A tryptophan on a loop of the target, a restriction endonuclease from Gammaproteobacteria, lies at the heart of this binding site. A 94-residue helical minibinder was modelled against it and altered one swap at a time. All structures and outcomes described here came from computation, not from measurement.

Target sequence: MSIENIDGRVTKVQGFRGTICSVEREDYLIRKINGEPQPEVEAAKKSLLILKNNVEGLIKGLWWNDFELLIDLIFSQSGWQRVSVLGKTEKDIDLDVFSPVSQKRAFVQVKSTTNLKQFHEYYGIYKEYKQYDEMFFVYHTINENNNLEIDDPRVTVWDISRIADLVINAGLISWLIEKRT

Starting binder: SLFEKKYKRKIKKQAKKIIKLSKKWIKGEKPRESMIHFLNRTIELSAEGEYLAALGMAQMVLKNAPEALPDDPAKAKIMKKEAKKLIKFVKKLV

Predicted complex (target, then binder):
Amino acid sequence: MSIENIDGRVTKVQGFRGTICSVEREDYLIRKINGEPQPEVEAAKKSLLILKNNVEGLIKGLWWNDFELLIDLIFSQSGWQRVSVLGKTEKDIDLDVFSPVSQKRAFVQVKSTTNLKQFHEYYGIYKEYKQYDEMFFVYHTINENNNLEIDDPRVTVWDISRIADLVINAGLISWLIEKRT
Amino acid sequence: SLFEKKYKRKIKKQAKKIIKLSKKWIKGEKPRESMIHFLNRTIELSAEGEYLAALGMAQMVLKNAPEALPDDPAKAKIMKKEAKKLIKFVKKLV
Repeated sequence: MSIENIDGRVTKVQGFRGTICSVEREDYLIRKINGEPQPEVEAAKKSLLILKNNVEGLIKGLWWNDFELLIDLIFSQSGWQRVSVLGKTEKDIDLDVFSPVSQKRAFVQVKSTTNLKQFHEYYGIYKEYKQYDEMFFVYHTINENNNLEIDDPRVTVWDISRIADLVINAGLISWLIEKRT
Repeated sequence: SLFEKKYKRKIKKQAKKIIKLSKKWIKGEKPRESMIHFLNRTIELSAEGEYLAALGMAQMVLKNAPEALPDDPAKAKIMKKEAKKLIKFVKKLV
């Protein structure tokens, strides 16, 4: 079944008046009034969930340097600029980035796999550096049963679910597929 | 099946062997963690019956062994040999 048929069901009702449009339009209105979801909308939501799960799997299969490059691309497409031109990137920091919109500088650490101990080691390093307004700690796989949590509003943690959403929204799925081929 | 159980066990044992080599030989933290991740995923996916995905993870171990051991071609060659054995076992279930 083509996407045009699914997209066009509401459009077809609107776009080809004078056929059996009144029957389909009436059924649509009854579902809307009763709060029943449209089948095509539910199918699209289900497809997006499947896509996200597949994107997560692709991310988890990246070699570590390709994973870092993916995160770098996400930051770049979000308006952050690398500060590496000035040679100010510290040895223990994966990305040193500046947002011209927010005027904030961020410490970014990227880990394929991590645990609570490693997170706290990098958090400690972040706190020693006075020049960073924010810290991002990014991982796709964690060797703990618990999510990483920290009571510090300057710290943002990205897990696999968040990264997958960012990849999808940034239009990086084709890049990711190519890297995994 | 007994065939399936046999090869799942062989996969786990071989992957754990390569994990041990990875911990011993790979000096860079990030390549070491990435290699161990692929090996753990191979075990996990095989246990779940996802054999094509497990094969993909085992193939990443083979592909990236040289970059994981850039200063020691002899050890990289050994790791590639062990990864090929792992791939062979996974293929029995694909």

The tryptophan, W63, was surrounded by side chains from the binder's second and third helices. The second helix also reached the target's W64, the charged residues E68, D94 and K111, and the backbone at K60. Each mutant was made from the best design so far and compared with it.

The K30L mutant, in the binder's second helix, came out far behind in the prediction. The lysine had lain along the target's W64, formed salt bridges with E68 and D94, and hydrogen-bonded to the backbone of V110. Leucine offers neither charge nor a side-chain donor to this acidic patch, which probably explains why the mutant could not be placed reliably.

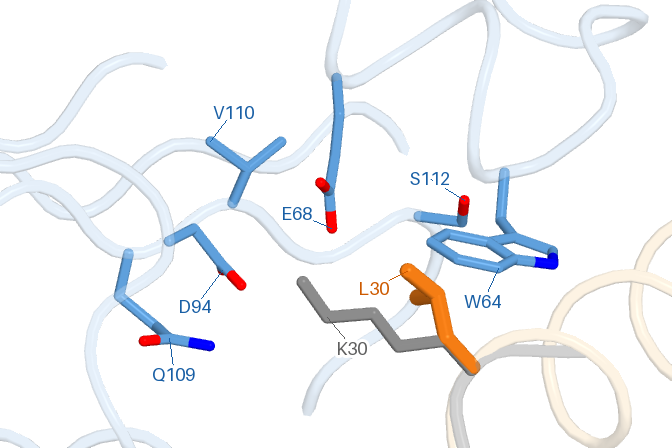
K30L laid onto the earlier pose near the target's W64, E68, D94 and V110, with the old side chain gray, the new one orange and target residues blue. In every panel, a dashed line is a polar contact in that particular model; the discussion ignores those that don't recur across predictions.

F38H, two turns along the same helix, came out level. Phenylalanine had rested against the target's G61, L62 and W63. Histidine stayed against W63 and hydrogen-bonded to the G61 backbone, while neighboring contacts rearranged. The polar bond may have offset the lost hydrophobic contact, and the swap was not kept.

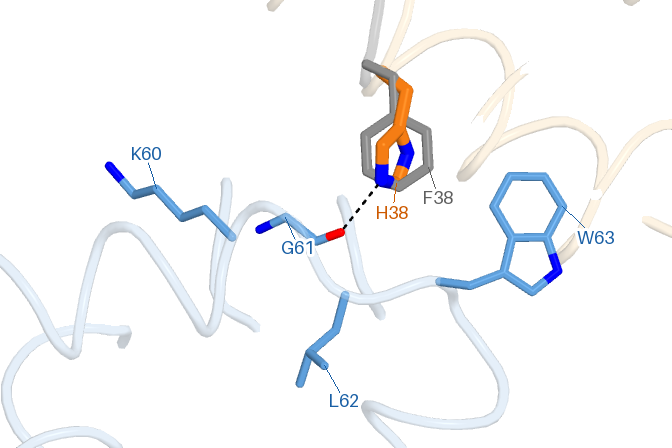
F38H beside the target's G61, L62 and W63.

In the third helix, N64M left the prediction about where it was. Methionine leaned on the target's W63 as asparagine had. The binder's R41 gained contact with the target's K60, while its E29 and K30 lost some polar bonds. A more hydrophobic side chain brought no evident benefit here.

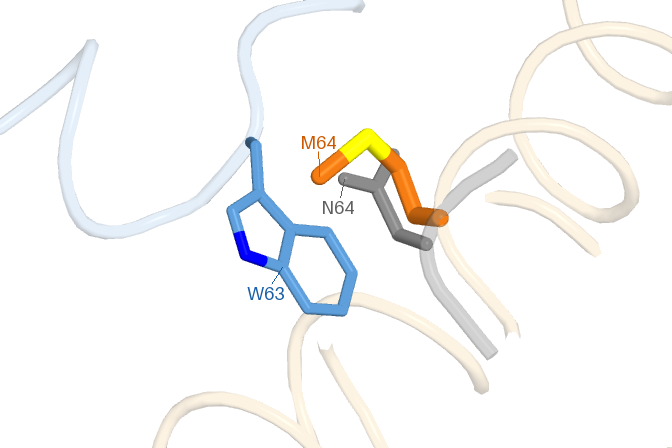
N64M next to the target's W63.

With S34H, the binder came out far behind and had no dependable modelled position. This second-helix serine had nestled against the target's W63 and W64, hydrogen-bonding to the W64 backbone. A histidine ring was probably too large for that space.

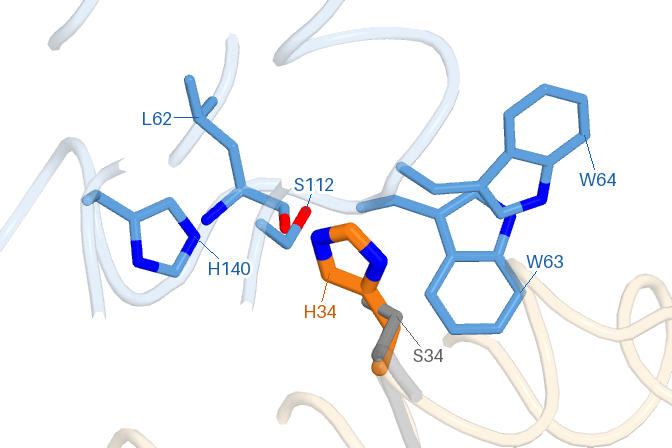
S34H among the target's L62, W63, W64, S112 and H140.

A68Y, in the third helix, also fell far behind in the prediction. Alanine had set its methyl group against the target's W63. Tyrosine might seem a natural partner for a tryptophan, but no convincing complex emerged, suggesting there was no room for another ring.

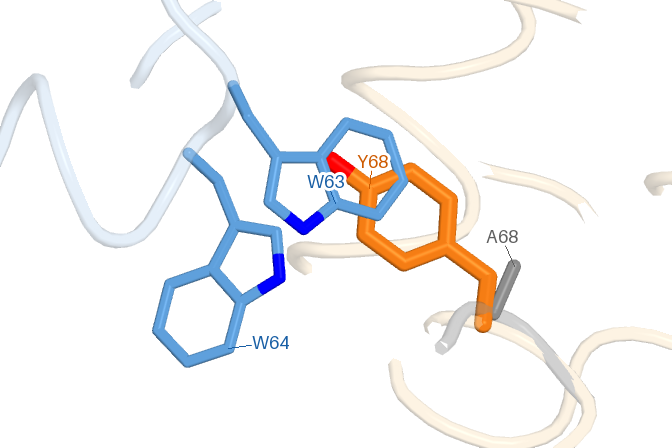
A68Y laid onto the earlier pose by the target's W63 and W64.

Shortening a second-helix glutamate with E29D made little predicted difference. Glutamate had formed a salt bridge with the target's K111 and a hydrogen bond with Q118, whereas aspartate made no lasting contact. Those bonds appeared dispensable, perhaps because the binder's E33 served the same partners.

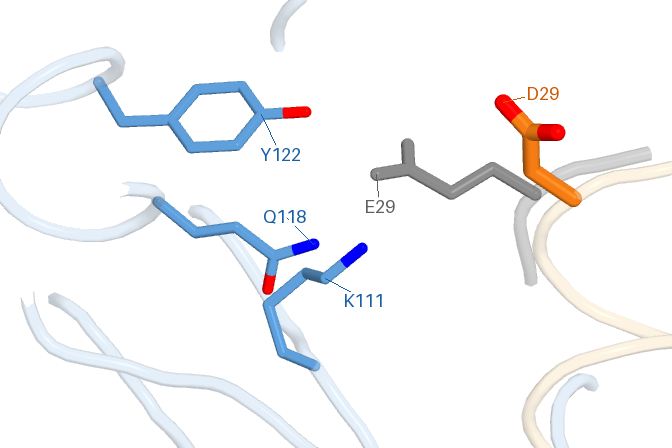
E29D near the target's K111, Q118 and Y122.

The P31E mutant came out even as well. Glutamate took over proline's contacts with the target's W63 and W64, presumably through its hydrocarbon stem. As with N64M, the binder's R41 met the target's K60 while E29 and K30 lost polar bonds. The second helix did not seem to need proline here.

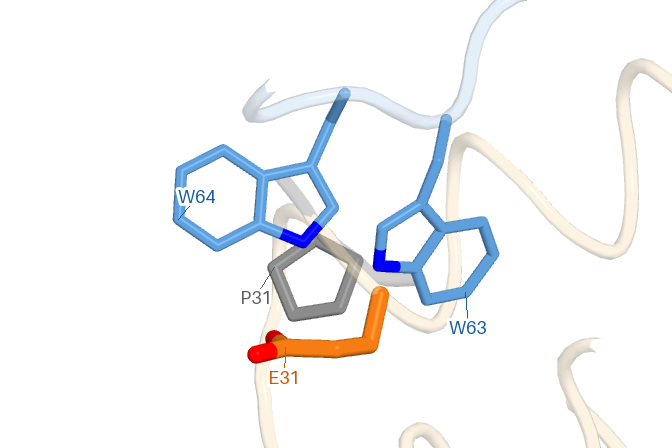
P31E against the target's W63 and W64.

F38S ended roughly level with the best design so far. Serine only grazed the target's W63, giving up phenylalanine's contacts with G61 and L62. The binder's M60 came into contact with W63 as its P31 and A68 lost touch. That rearrangement may have compensated, and the aromatic ring appeared less important than its contacts had suggested.

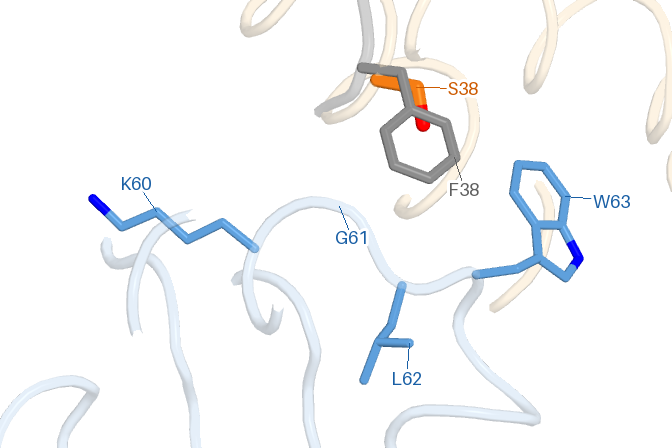
F38S beside the target's G61, L62 and W63.

A68M came out behind in the prediction. Methionine still touched the target's W63, but the binder's P31 lost its contact with that residue and E67 lost its hydrogen bond to it. A flexible side chain seemed easier to accommodate than tyrosine, yet probably still crowded the tryptophan. The starting binder remained the best design so far.

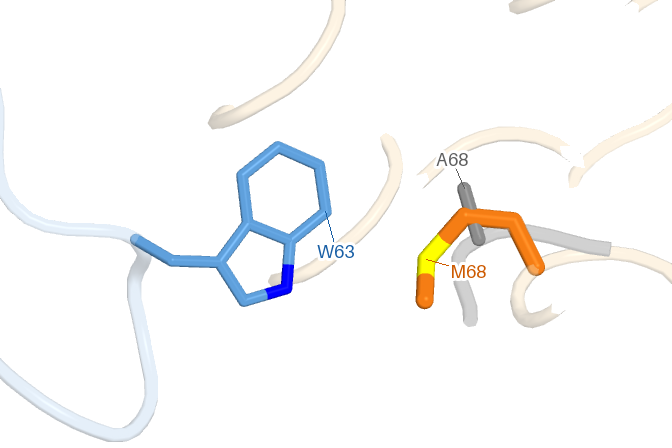
A68M next to the target's W63.

Next door in the third helix, E67D came out ahead. Glutamate had touched the target's W63 and hydrogen-bonded to both W63 and N65. Aspartate kept the interactions with W63 and let go of N65. A shorter side chain has less freedom to lose on binding, which may have helped, though the contacts alone did not explain the gain. This mutant became the best design so far.

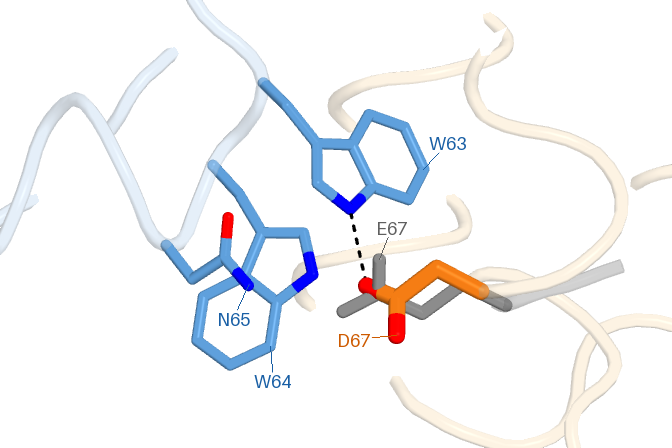
E67D near the target's W63, W64 and N65.

On that new background, A68R landed far behind in the prediction, without a trustworthy placement. Long, charged arginine had replaced the methyl group facing the target's W63. Tyrosine, methionine and arginine differ in chemistry but all dwarf alanine, so size was the likeliest shared problem.

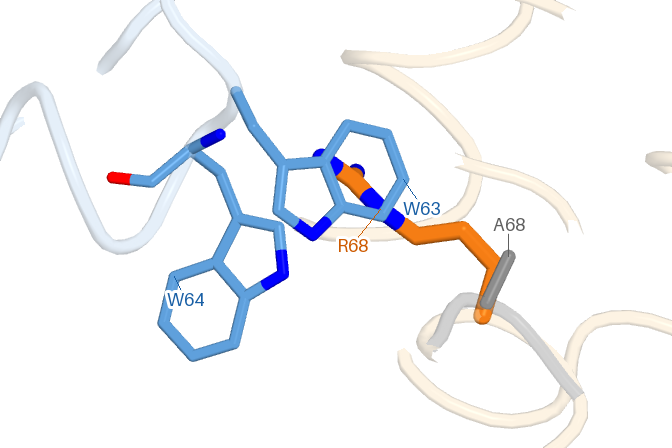
A68R laid onto the earlier pose by the target's W63 and W64.

The prediction put F38K far behind too. Lysine retained phenylalanine's contacts with the target's G61 and W63 and hydrogen-bonded to the L62 backbone. Elsewhere, the binder's E33 lost its bonds to the target's K111 and Q118, and K30 lost its bond to V110. Since histidine and serine had been tolerated, a full positive charge in this largely nonpolar spot was the more plausible cause than the missing ring.

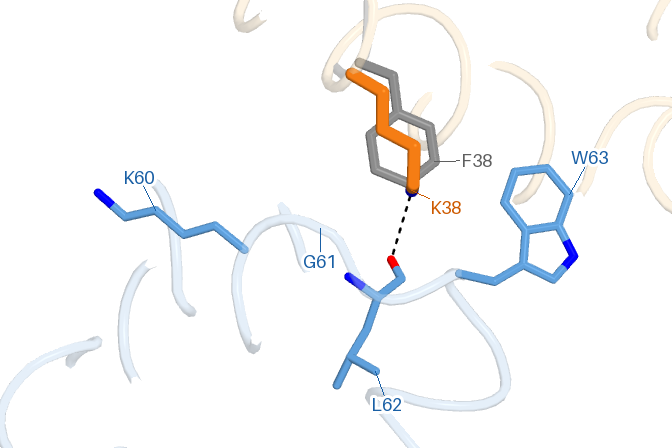
F38K beside the target's G61, L62 and W63.

E33D, in the second helix, came out neither ahead nor behind. Aspartate preserved the salt bridge with the target's K111 but dropped the hydrogen bond to Q118, and the binder's H37 lost contact with the target's T141. Either acid apparently sufficed, and glutamate stayed.

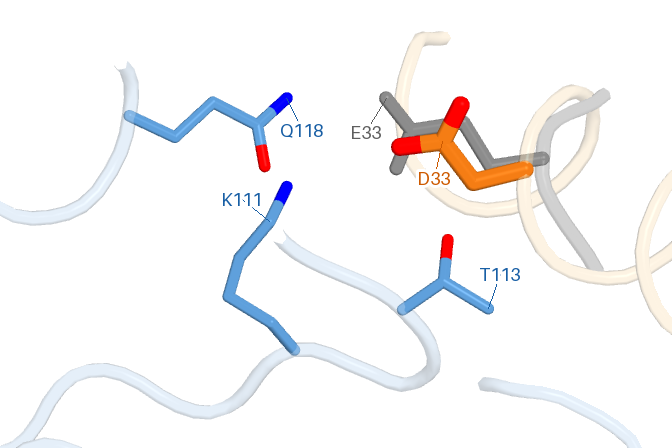
E33D near the target's K111, T113 and Q118.

E29D, now made alongside D67, again came out level. In this background the glutamate only brushed the target's K111 and Q118, and aspartate had no stable partner. There seemed to be little to lose at this position.

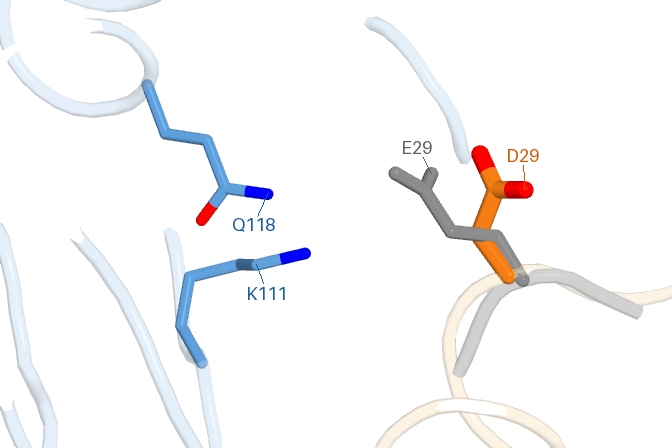
E29D near the target's K111 and Q118.

In the binder's fourth helix, V90A came out ahead in the prediction. Neither valine nor alanine made sustained contact with the target, so the interface offered no explanation. Alanine favors helices more than valine does and may have steadied the binder's fold. The swap was carried forward with E67D.

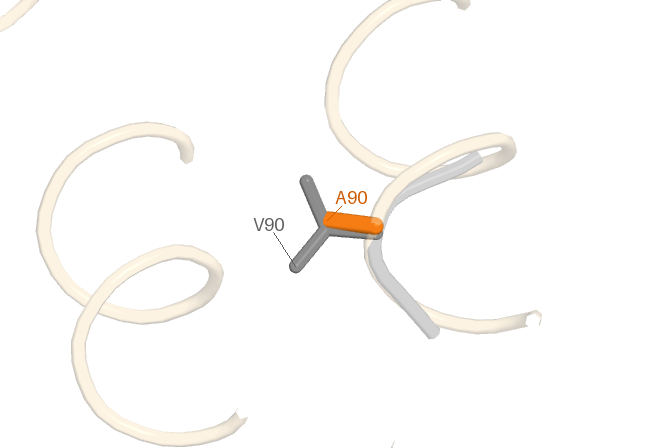
V90A, with no target residue close enough to be drawn.

S34V left the binder far behind the best design so far, with no credible modelled complex. Valine is much smaller than histidine, but it is branched and lacks the hydroxyl that had bonded to the backbone of the target's W64. Both mutants pointed to a tight space suited to a small polar side chain.

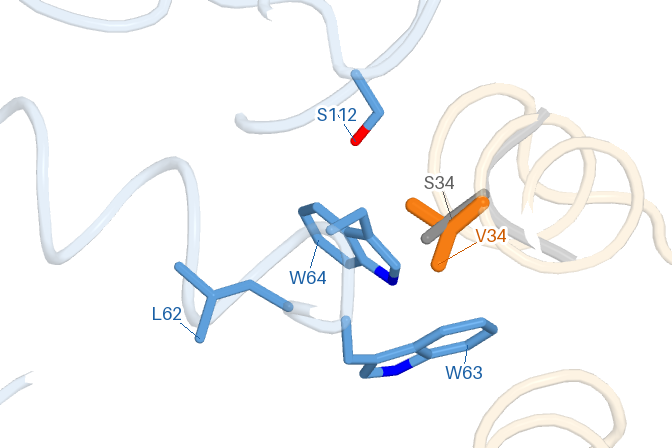
S34V laid onto the earlier pose by the target's L62, W63, W64 and S112.

The second-helix swap H37N came out ahead and was kept. Histidine had hydrogen-bonded to the backbone of the target's K60 and touched K60, T113, H140 and T141. Asparagine retained the backbone bond and the T113 contact, while the binder's R41 came to rest against K60, despite their like charges. The compact amide may have supplied the useful bond with less crowding.

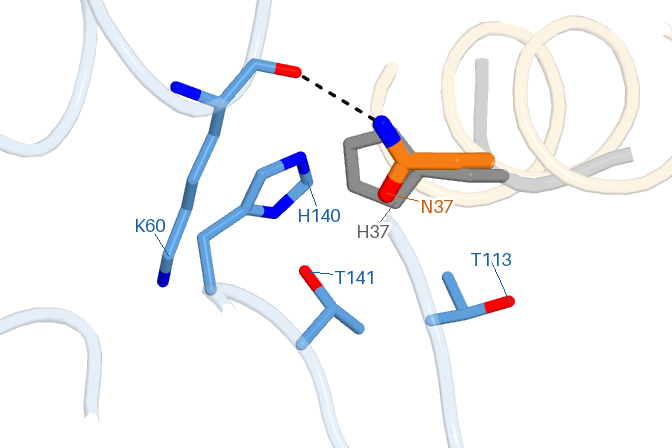
H37N among the target's K60, T113, H140 and T141.

The best design overall combined H37N, E67D and V90A. It came out far ahead of the starting binder in the prediction, and its interface was modelled with confidence.

Final binder: SLFEKKYKRKIKKQAKKIIKLSKKWIKGEKPRESMINFLNRTIELSAEGEYLAALGMAQMVLKNAPDALPDDPAKAKIMKKEAKKLIKFAKKLV

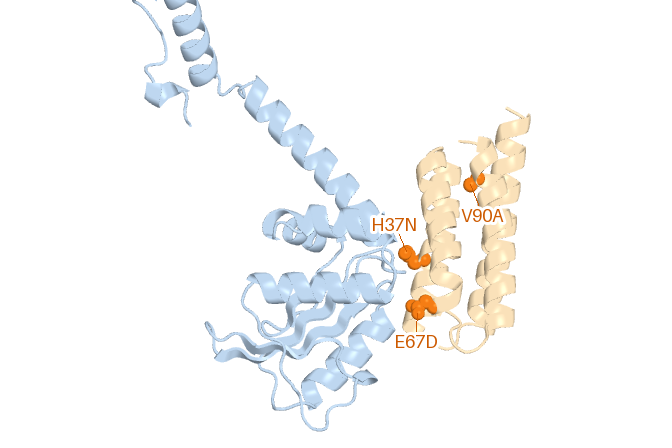
The whole final complex, with the target pale blue, the binder pale orange and the side chains that differ from the start as orange spheres.

For this target, the predictions favor a close fit around W63 and W64, supported by well-placed polar bonds. The binder positions that appear to carry the interface are 30, with a lysine reaching the target's E68 and D94; 34, with a serine bonding to the W64 backbone; and 68, with an alanine against W63. Shorter polar side chains are favored at binder positions 37 and 67: asparagine for the target's K60 backbone and aspartate for W63. Away from the interface, alanine is preferred to valine at 90.

The predictions allow more freedom at binder positions 29, 31 and 64, accept either acid at 33, and tolerate phenylalanine, histidine or serine at 38. They argue against removing the charge at 30, placing lysine at 38, or adding bulk at 34 or 68, where the target's tryptophans seem to leave little room.